Engineer: The target is the small oxygenase component of salicylate 5-hydroxylase, and the binder is a 93-residue minibinder.

Target sequence: MKADNYLKLTQFYQNYAAMVDQENWDAWLDMFSEDCLYKVQARENYERNLPMAALSLTSKGMLKDRIYGITETIFHDPYHQLHLVSSPLILSESDDGIIESQANYTVFRTKNNGIAEVYNVGRYLDHLRLTEQGIQIKSRLCIFDNEMILNSLIYPI

Starting binder: GLRIKYRAEKNPKGGYNTVQVKFFDDGESLLLFGIDPLTESVDAIRDELEEVLREYMDDFDDDDIDEVLDAFDEFMEEAAEGGDEVDREYYIN

Computed backbone of the complex, before any changes:
């Protein structure tokens, strides 16, 4: 593993977290390739190789549709969220610039007049494309440990 | 035995933000059927749940499936009349 790639991935994971927490959806969408896969799945489903996921989006177009749904159709109590994301574990680098990478995450949620609570805990399993313009997500699987999602999946993990 | 948890969160504008069904076998998590029904009706969610039961619950016969779906129907009626978030547990022997 090249040290330069580790630093680039570290920054990328932090930028992703910041864009979601700031609700900067244009920047968030730009982090994904056009033919991306984004999936949020319970650990037990993943470990048993089951197809059921809490959310499965198979293109940037579907990511855009999700953001439209969040911003224009879902009504929910306002809250702030914060991602804490670990340093990446780089599993492999292919000759064609695909990096397999893993990072742990915890998402906290704080409603008005509420205390901060752990909303979702798990890890990202990623295939990332390293280009001259930066890193893009080819696939992201969020494997969560929560027994059930506390509320809805509104914002991306 | 088999324990099943149902959970729903209503959308104030109608419908549901999430509907989840979690299966446990002898205390261990078995699978989570979770739907983000932004665009799906309760009938569509029920059909998907039936498909999951038939495909992935090998030991269930038609009576077992009917029992889970009947419990789901009762749960969704309760959720429609209840508060914003509703939880319920059922047991199948």
């Amino acid at each position: 593993m090249k040290a330069d790639n580790y630093l680039k991935l570290t920054q990328f994971y932090q930028n992703y977290a910041a864009m979601v927490d700031q609700e900067n959806w244009d920047a968030w969408l730009d982090m994904f390739s056009e033919d991306c896969l984004y999936k949020v799945q319970a650990r037990e489903n993943y470990e048993r190789n089951l197809p059921m996921a809490a959310l499965s989006l198979t293109s940037k177009g579907m990511l855009k549709d999700r953001i439209y749904g969040i911003t224009e159709t879902i009504f929910h109590d306002p809250y702030h969220q914060l991602h804490l994301v670990s340093s990446p574990l780089i599993l492999s680098e292919s000759d064609d610039g695909i990096i397999e990478s893993q990072a742990n995450y915890t998402v906290f949620r704080t409603k008005n007049n509420g205390i901060a609570e752990v909303y979702n805990v798990g890890r990202y399993l990623d295939h990332l494309r390293l280009t001259e313009q930066g890193i893009q997500i080819k696939s992201r699987l969020c494997i969560f440990d929560n027994e059930m999602i506390l509320n809805s999946l509104i914002y991306p993990i | 035995g088999l324990r099943i948890k149902y959970r729903a969160e209503k959308n104030p504008k109608g419908g549901y933000n999430t509907v989840q069904v979690k299966f446990f076998d002898d205390g261990e998590s078995l699978l989570l059927f979770g739907i983000d029904p932004l665009t799906e009706s309760v009938d569509a969610i029920r059909d998907e749940l039936e498909e999951v039961l038939r495909e992935y619950m090998d030991d269930f016969d038609d009576d077992d499936i009917d029992e889970v779906l009947d419990a789901f129907d009762e749960f969704m009626e309760e959720a429609a009349e209840g508060g914003d978030e509703v939880d319920r547990e059922y047991y199948i022997n």

What is the site like?

Analyst: It includes a target loop running from E147 through M148 to S152, the charged helix residues E44, R48 and R66, and a largely nonpolar stretch from L50 to L55. The binder meets it mainly with three strands. All structures and binding outcomes here are computed predictions, not assay measurements. Each mutant is compared with the reference, the best design so far.

Engineer: What does K22L do, in the binder's second strand?

Analyst: Predicted affinity decreases, so K22 stays. The lysine forms a salt bridge with target E44 and a hydrogen bond to the backbone of E147. Leucine lies against target E147 and M148, but its side chain can make neither polar interaction, which probably explains the loss.

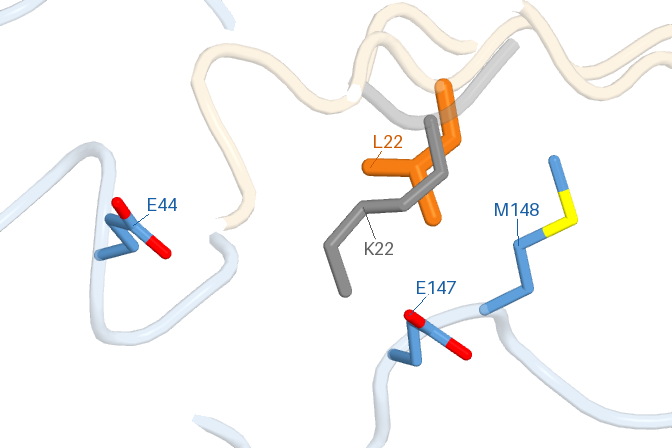
Binder K22L near target E44, E147 and M148, with the old side chain gray, the new one orange and target residues blue. These views use one predicted model apiece and draw its polar contacts as dashes; a bond that most other predictions lack is treated as absent in the text.

Engineer: And E85H, in a binder loop?

Analyst: Predicted affinity is essentially unchanged, and the reference stands. Glutamate hydrogen-bonds to target N151, whereas histidine only grazes L150. That hydrogen bond appears to contribute little.

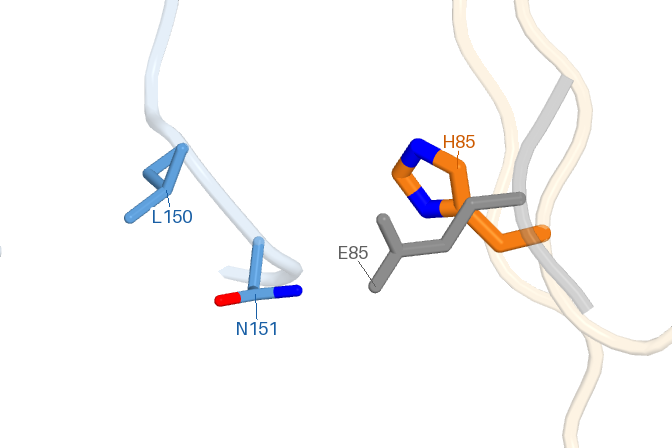
Binder E85H beside target L150 and N151.

Engineer: What about F24Y in the second strand together with L32S in the third?

Analyst: This mutant is superior by the score and becomes the reference. Tyrosine keeps phenylalanine's contact with target E147 and adds a hydrogen bond to it. Serine gives up leucine's contacts with target A42, F144 and M148, but hydrogen-bonds to E44 and retains the backbone bond to N45. Hydroxyl groups plausibly suit these acidic neighbours, though neither substitution can be credited alone.

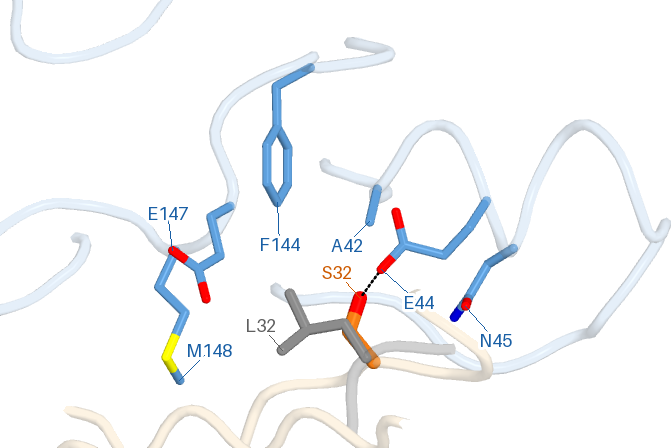
Binder L32S among target A42, E44, N45, F144, E147 and M148.

Engineer: How does L30I fare, in the third strand?

Analyst: Predicted affinity increases, and I30 is carried forward. Leucine engages target R48 through a backbone hydrogen bond, while isoleucine rests against it. Nearby, binder E28 gains a salt bridge with R48, and binder S29 a hydrogen bond to target E44. Beta-branched residues favor strands, so isoleucine may steady this segment.

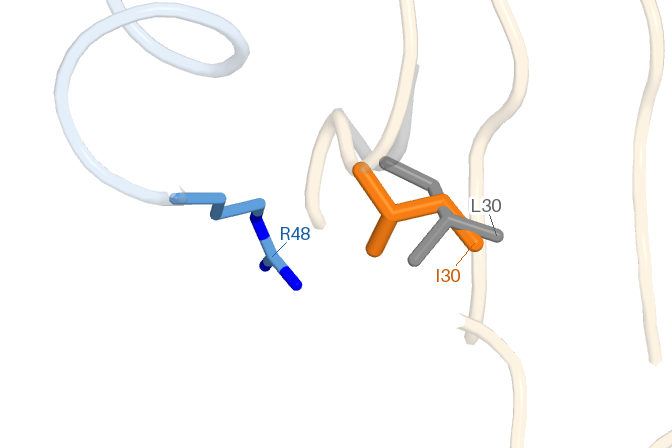
Binder L30I next to target R48.

Engineer: What happens with S32R, on the same strand?

Analyst: Predicted affinity decreases sharply, so serine remains. Arginine keeps the backbone bond to target N45, forms a salt bridge with E44, touches A42 and F144, and hydrogen-bonds to the backbones of N146 and E147. However, binder K5 loses target E147 and M148, and binder R7 loses M148. The long, positive side chain may displace its like-charged neighbours, costing more than it adds.

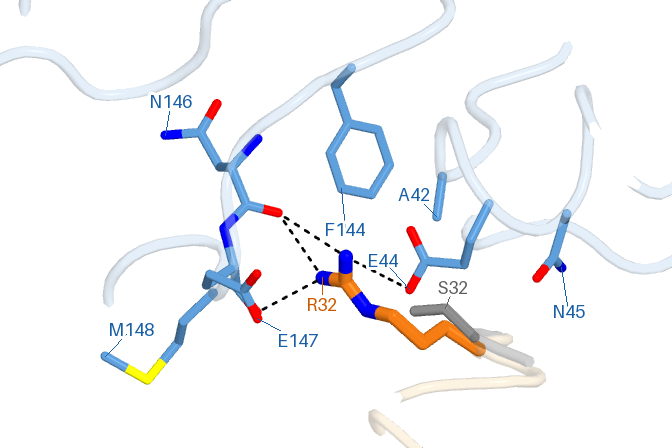
Binder S32R with target A42, E44, N45, F144 and N146 to M148.

Engineer: And R7E in the first strand, paired with D36E in a loop?

Analyst: The pair is far inferior by the score and is dropped. Binder R7 contacts target M148 and bonds to the backbone of I149, while glutamate hardly reaches either. At binder position 36, the longer acid still touches target L55 but loses the salt bridge with R66. The bridge from binder K5 to target E147 also disappears. Either the charge reversal or the altered reach could be responsible.

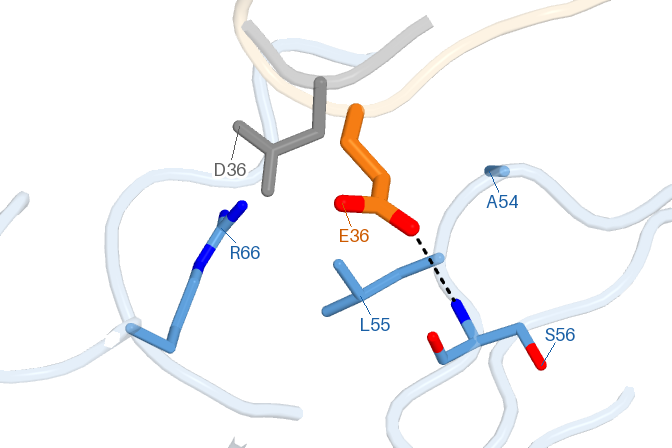
Binder D36E near target A54, L55, S56 and R66.

Engineer: What comes of Q20K, in the second strand?

Analyst: There is a large decrease in predicted affinity, and Q20 is retained. Glutamine fits against target M148 and I149 and hydrogen-bonds to the backbones of I149 and N151. Lysine keeps only the N151 bond, and binder K5 and R7 lose contacts with this loop too. An amide can both donate and accept hydrogen bonds, which likely suits exposed backbone better than lysine's donor-only tip.

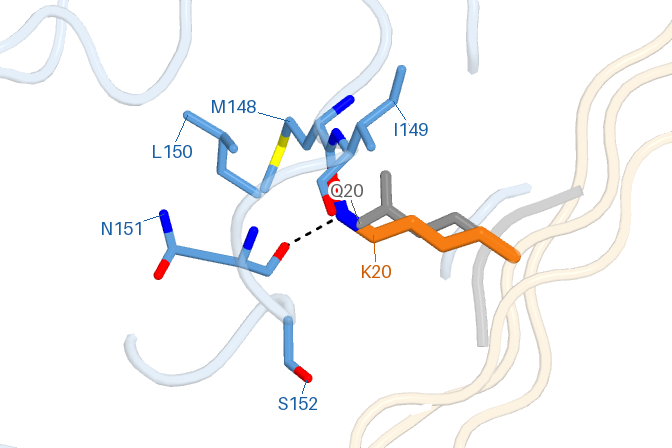
Binder Q20K alongside target M148 to S152.

Engineer: How about G34T, in the third strand?

Analyst: By the score it is superior, making it the new reference. Threonine preserves glycine's backbone-to-backbone hydrogen bond with target A53 and adds contact with A54. Binder T39 now touches target L55, and binder T18 shifts from target L153 to S152. Threonine probably stiffens the strand while covering surface that glycine leaves bare.

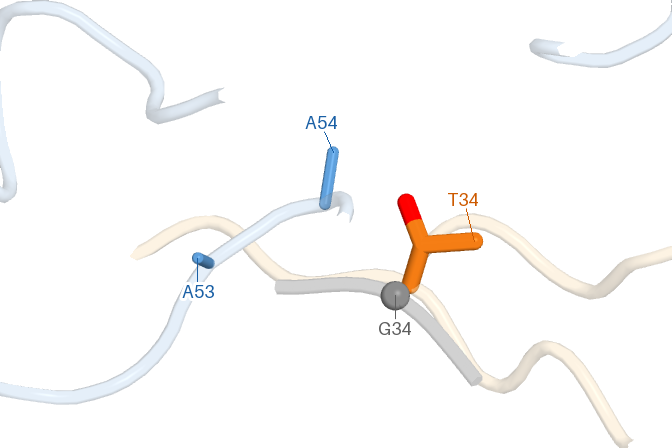
Binder G34T beside target A53 and A54.

Engineer: What does L31Y do, also in the third strand?

Analyst: Predicted affinity decreases greatly, so leucine stays. Both side chains lie against target L50 and M52, and tyrosine also reaches N45. Target M52 gains contact with binder I45 but loses binder V52, while binder T39 leaves target L55. The larger, more polar ring may disturb the fit around this hydrophobic patch.

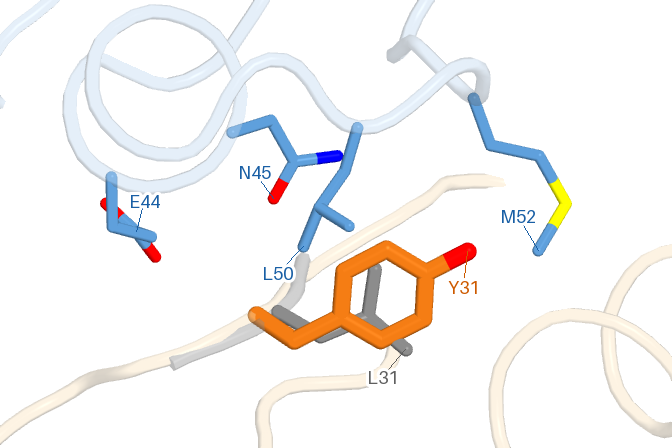
Binder L31Y with target E44, N45, L50 and M52.

Engineer: And E9D in the first strand with T18P in the second?

Analyst: That mutant is inferior by the score, and neither substitution is kept. Binder E9 hydrogen-bonds to target N151 and S152, and binder T18 to S152. Their replacements still touch the loop but lose those bonds, and new contacts elsewhere apparently do not compensate. Aspartate may be too short, and proline generally fits strands poorly, but their effects cannot be separated.

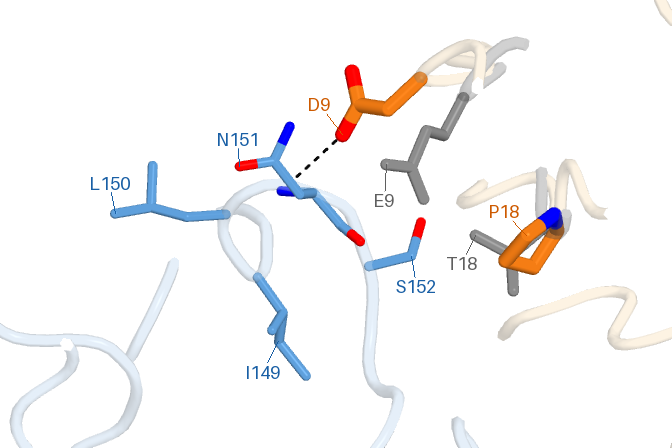
Binder E9D and T18P near target I149 to S152.

Engineer: What about T34D in the third strand, plus I45L in the first helix?

Analyst: Predicted affinity decreases steeply, leaving the reference as it is. Aspartate still touches target A54, but the backbone pairing with A53 is gone. Binder I45 only brushes target M52, and leucine there makes no lasting contact. I suspect the lost pairing, since aspartate is a poor strand former, although the helix substitution may contribute.

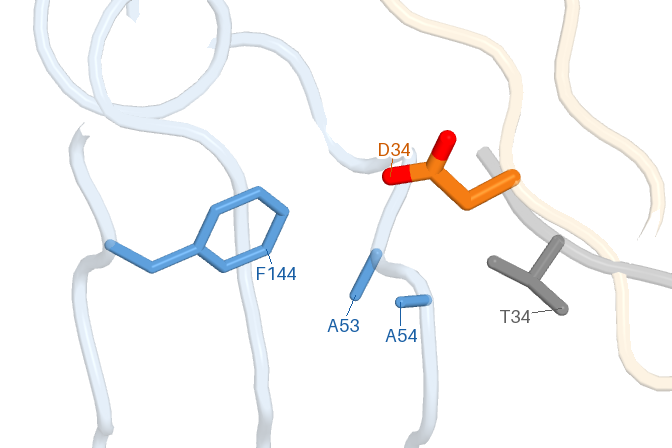
Binder T34D with target A53, A54 and F144.

Engineer: How does F33Y turn out, in the third strand?

Analyst: It is much inferior by the score, so F33 remains. Either ring contacts target M52, which alone explains nothing. Elsewhere, binder T34 loses its backbone bond with target A53, and binder E9 and Q20 lose bonds to target N151, while others form to T73, F75 and L153. The added hydroxyl may shift how the binder sits.

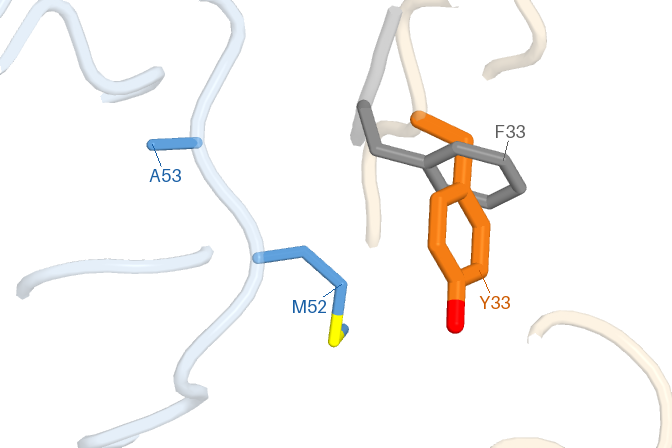
Binder F33Y beside target M52 and A53.

Engineer: And K5Q, in the first strand?

Analyst: Predicted affinity decreases, and the lysine is kept. It forms a salt bridge with target E147 and leans on M148, whereas glutamine finds no stable partner. Binder Y24 also loses its hydrogen bond to E147. A positive charge seems useful opposite this acid.

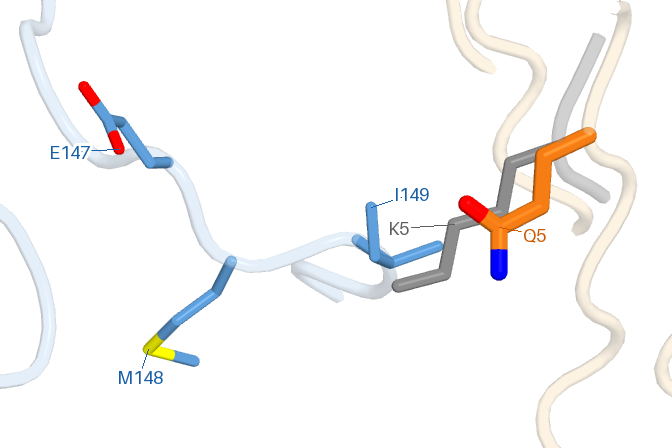
Binder K5Q near target E147, M148 and I149.

Engineer: What is the effect of S29V, in the third strand?

Analyst: The mutant is inferior by the score and is set aside. Valine touches target E44 as serine does and adds a backbone bond to R48, but binder L31 loses target L50. These contacts do not clearly explain the result.

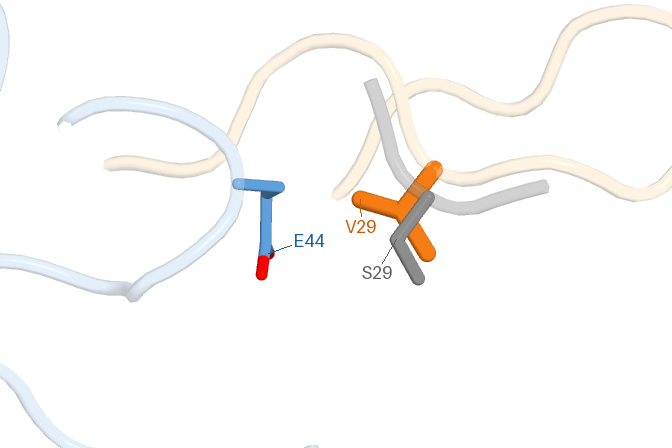
Binder S29V next to target E44.

Engineer: What about E48M, in the binder's first helix?

Analyst: Predicted affinity holds about level, so glutamate stays. Methionine keeps the contact with target M52 and extends it to P51. The extra nonpolar contact seems to bring no net benefit.

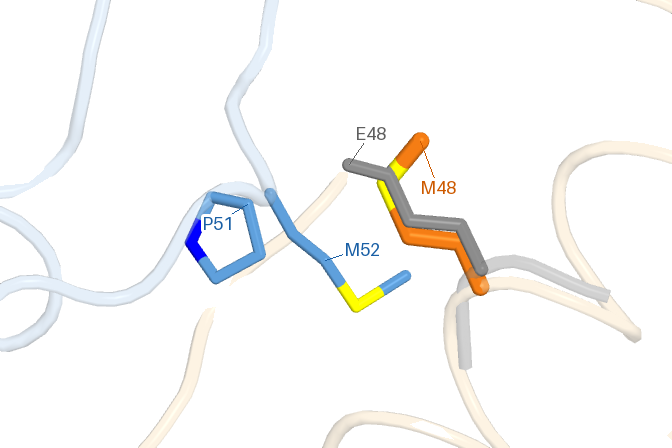
Binder E48M beside target P51 and M52.

Engineer: And Y56Q, in that helix?

Analyst: It is comparable by the score and is not adopted. Tyrosine rests on target L50 and P51, while glutamine touches L50 and hydrogen-bonds to the backbone of N49. Binder L31 also loses target L50. The gain and losses may roughly cancel.

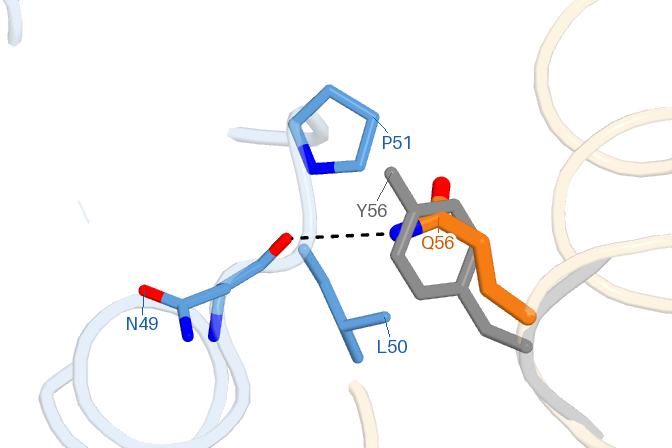
Binder Y56Q with target N49, L50 and P51.

Engineer: Which design is best overall?

Analyst: The one carrying F24Y, L30I, L32S and G34T. It is far superior to the start by the score, and its interface is predicted with confidence.

Final binder: GLRIKYRAEKNPKGGYNTVQVKFYDDGESILSFTIDPLTESVDAIRDELEEVLREYMDDFDDDDIDEVLDAFDEFMEEAAEGGDEVDREYYIN

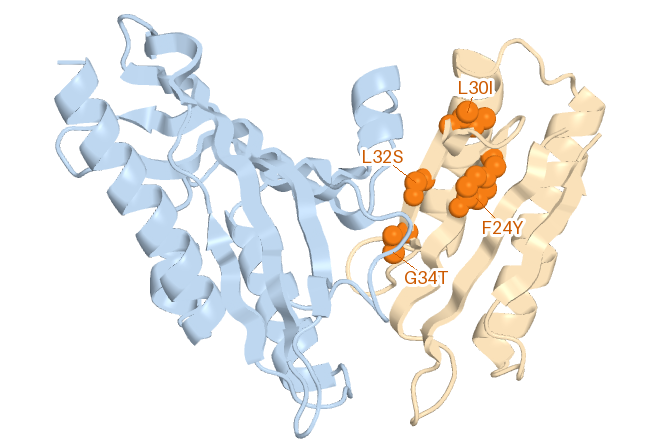
The whole final complex, with the target pale blue, the binder pale orange and side chains that differ from the start as orange spheres.

Engineer: What does this target want from a binder?

Analyst: Along the target loop from E147 to S152, the predictions favor well-placed polar groups. Binder K5 and K22 supply positive charges for target E147 and E44, and the amide of binder Q20 bonds to the loop's backbone. Hydroxyls at binder positions 24 and 32 are favored as a pair. Binder R7, E9, T18 and D36 look worth keeping, though that evidence also comes from paired substitutions.

Along target R48 to A54, they favor a closely fitted third strand: beta-branched I30 and T34, intact backbone pairing with target A53, and nonpolar L31 and F33 against target M52. Binder positions 48, 56 and 85 tolerate the substitutions tried.

The predictions disfavor tyrosine at binder position 31 or 33, valine at 29, and removal of the lysine at 5 or 22. They also disfavor adding lysine at 20 or arginine at 32, apparently because more positive charge beside the target's acids can upset the contacts already there.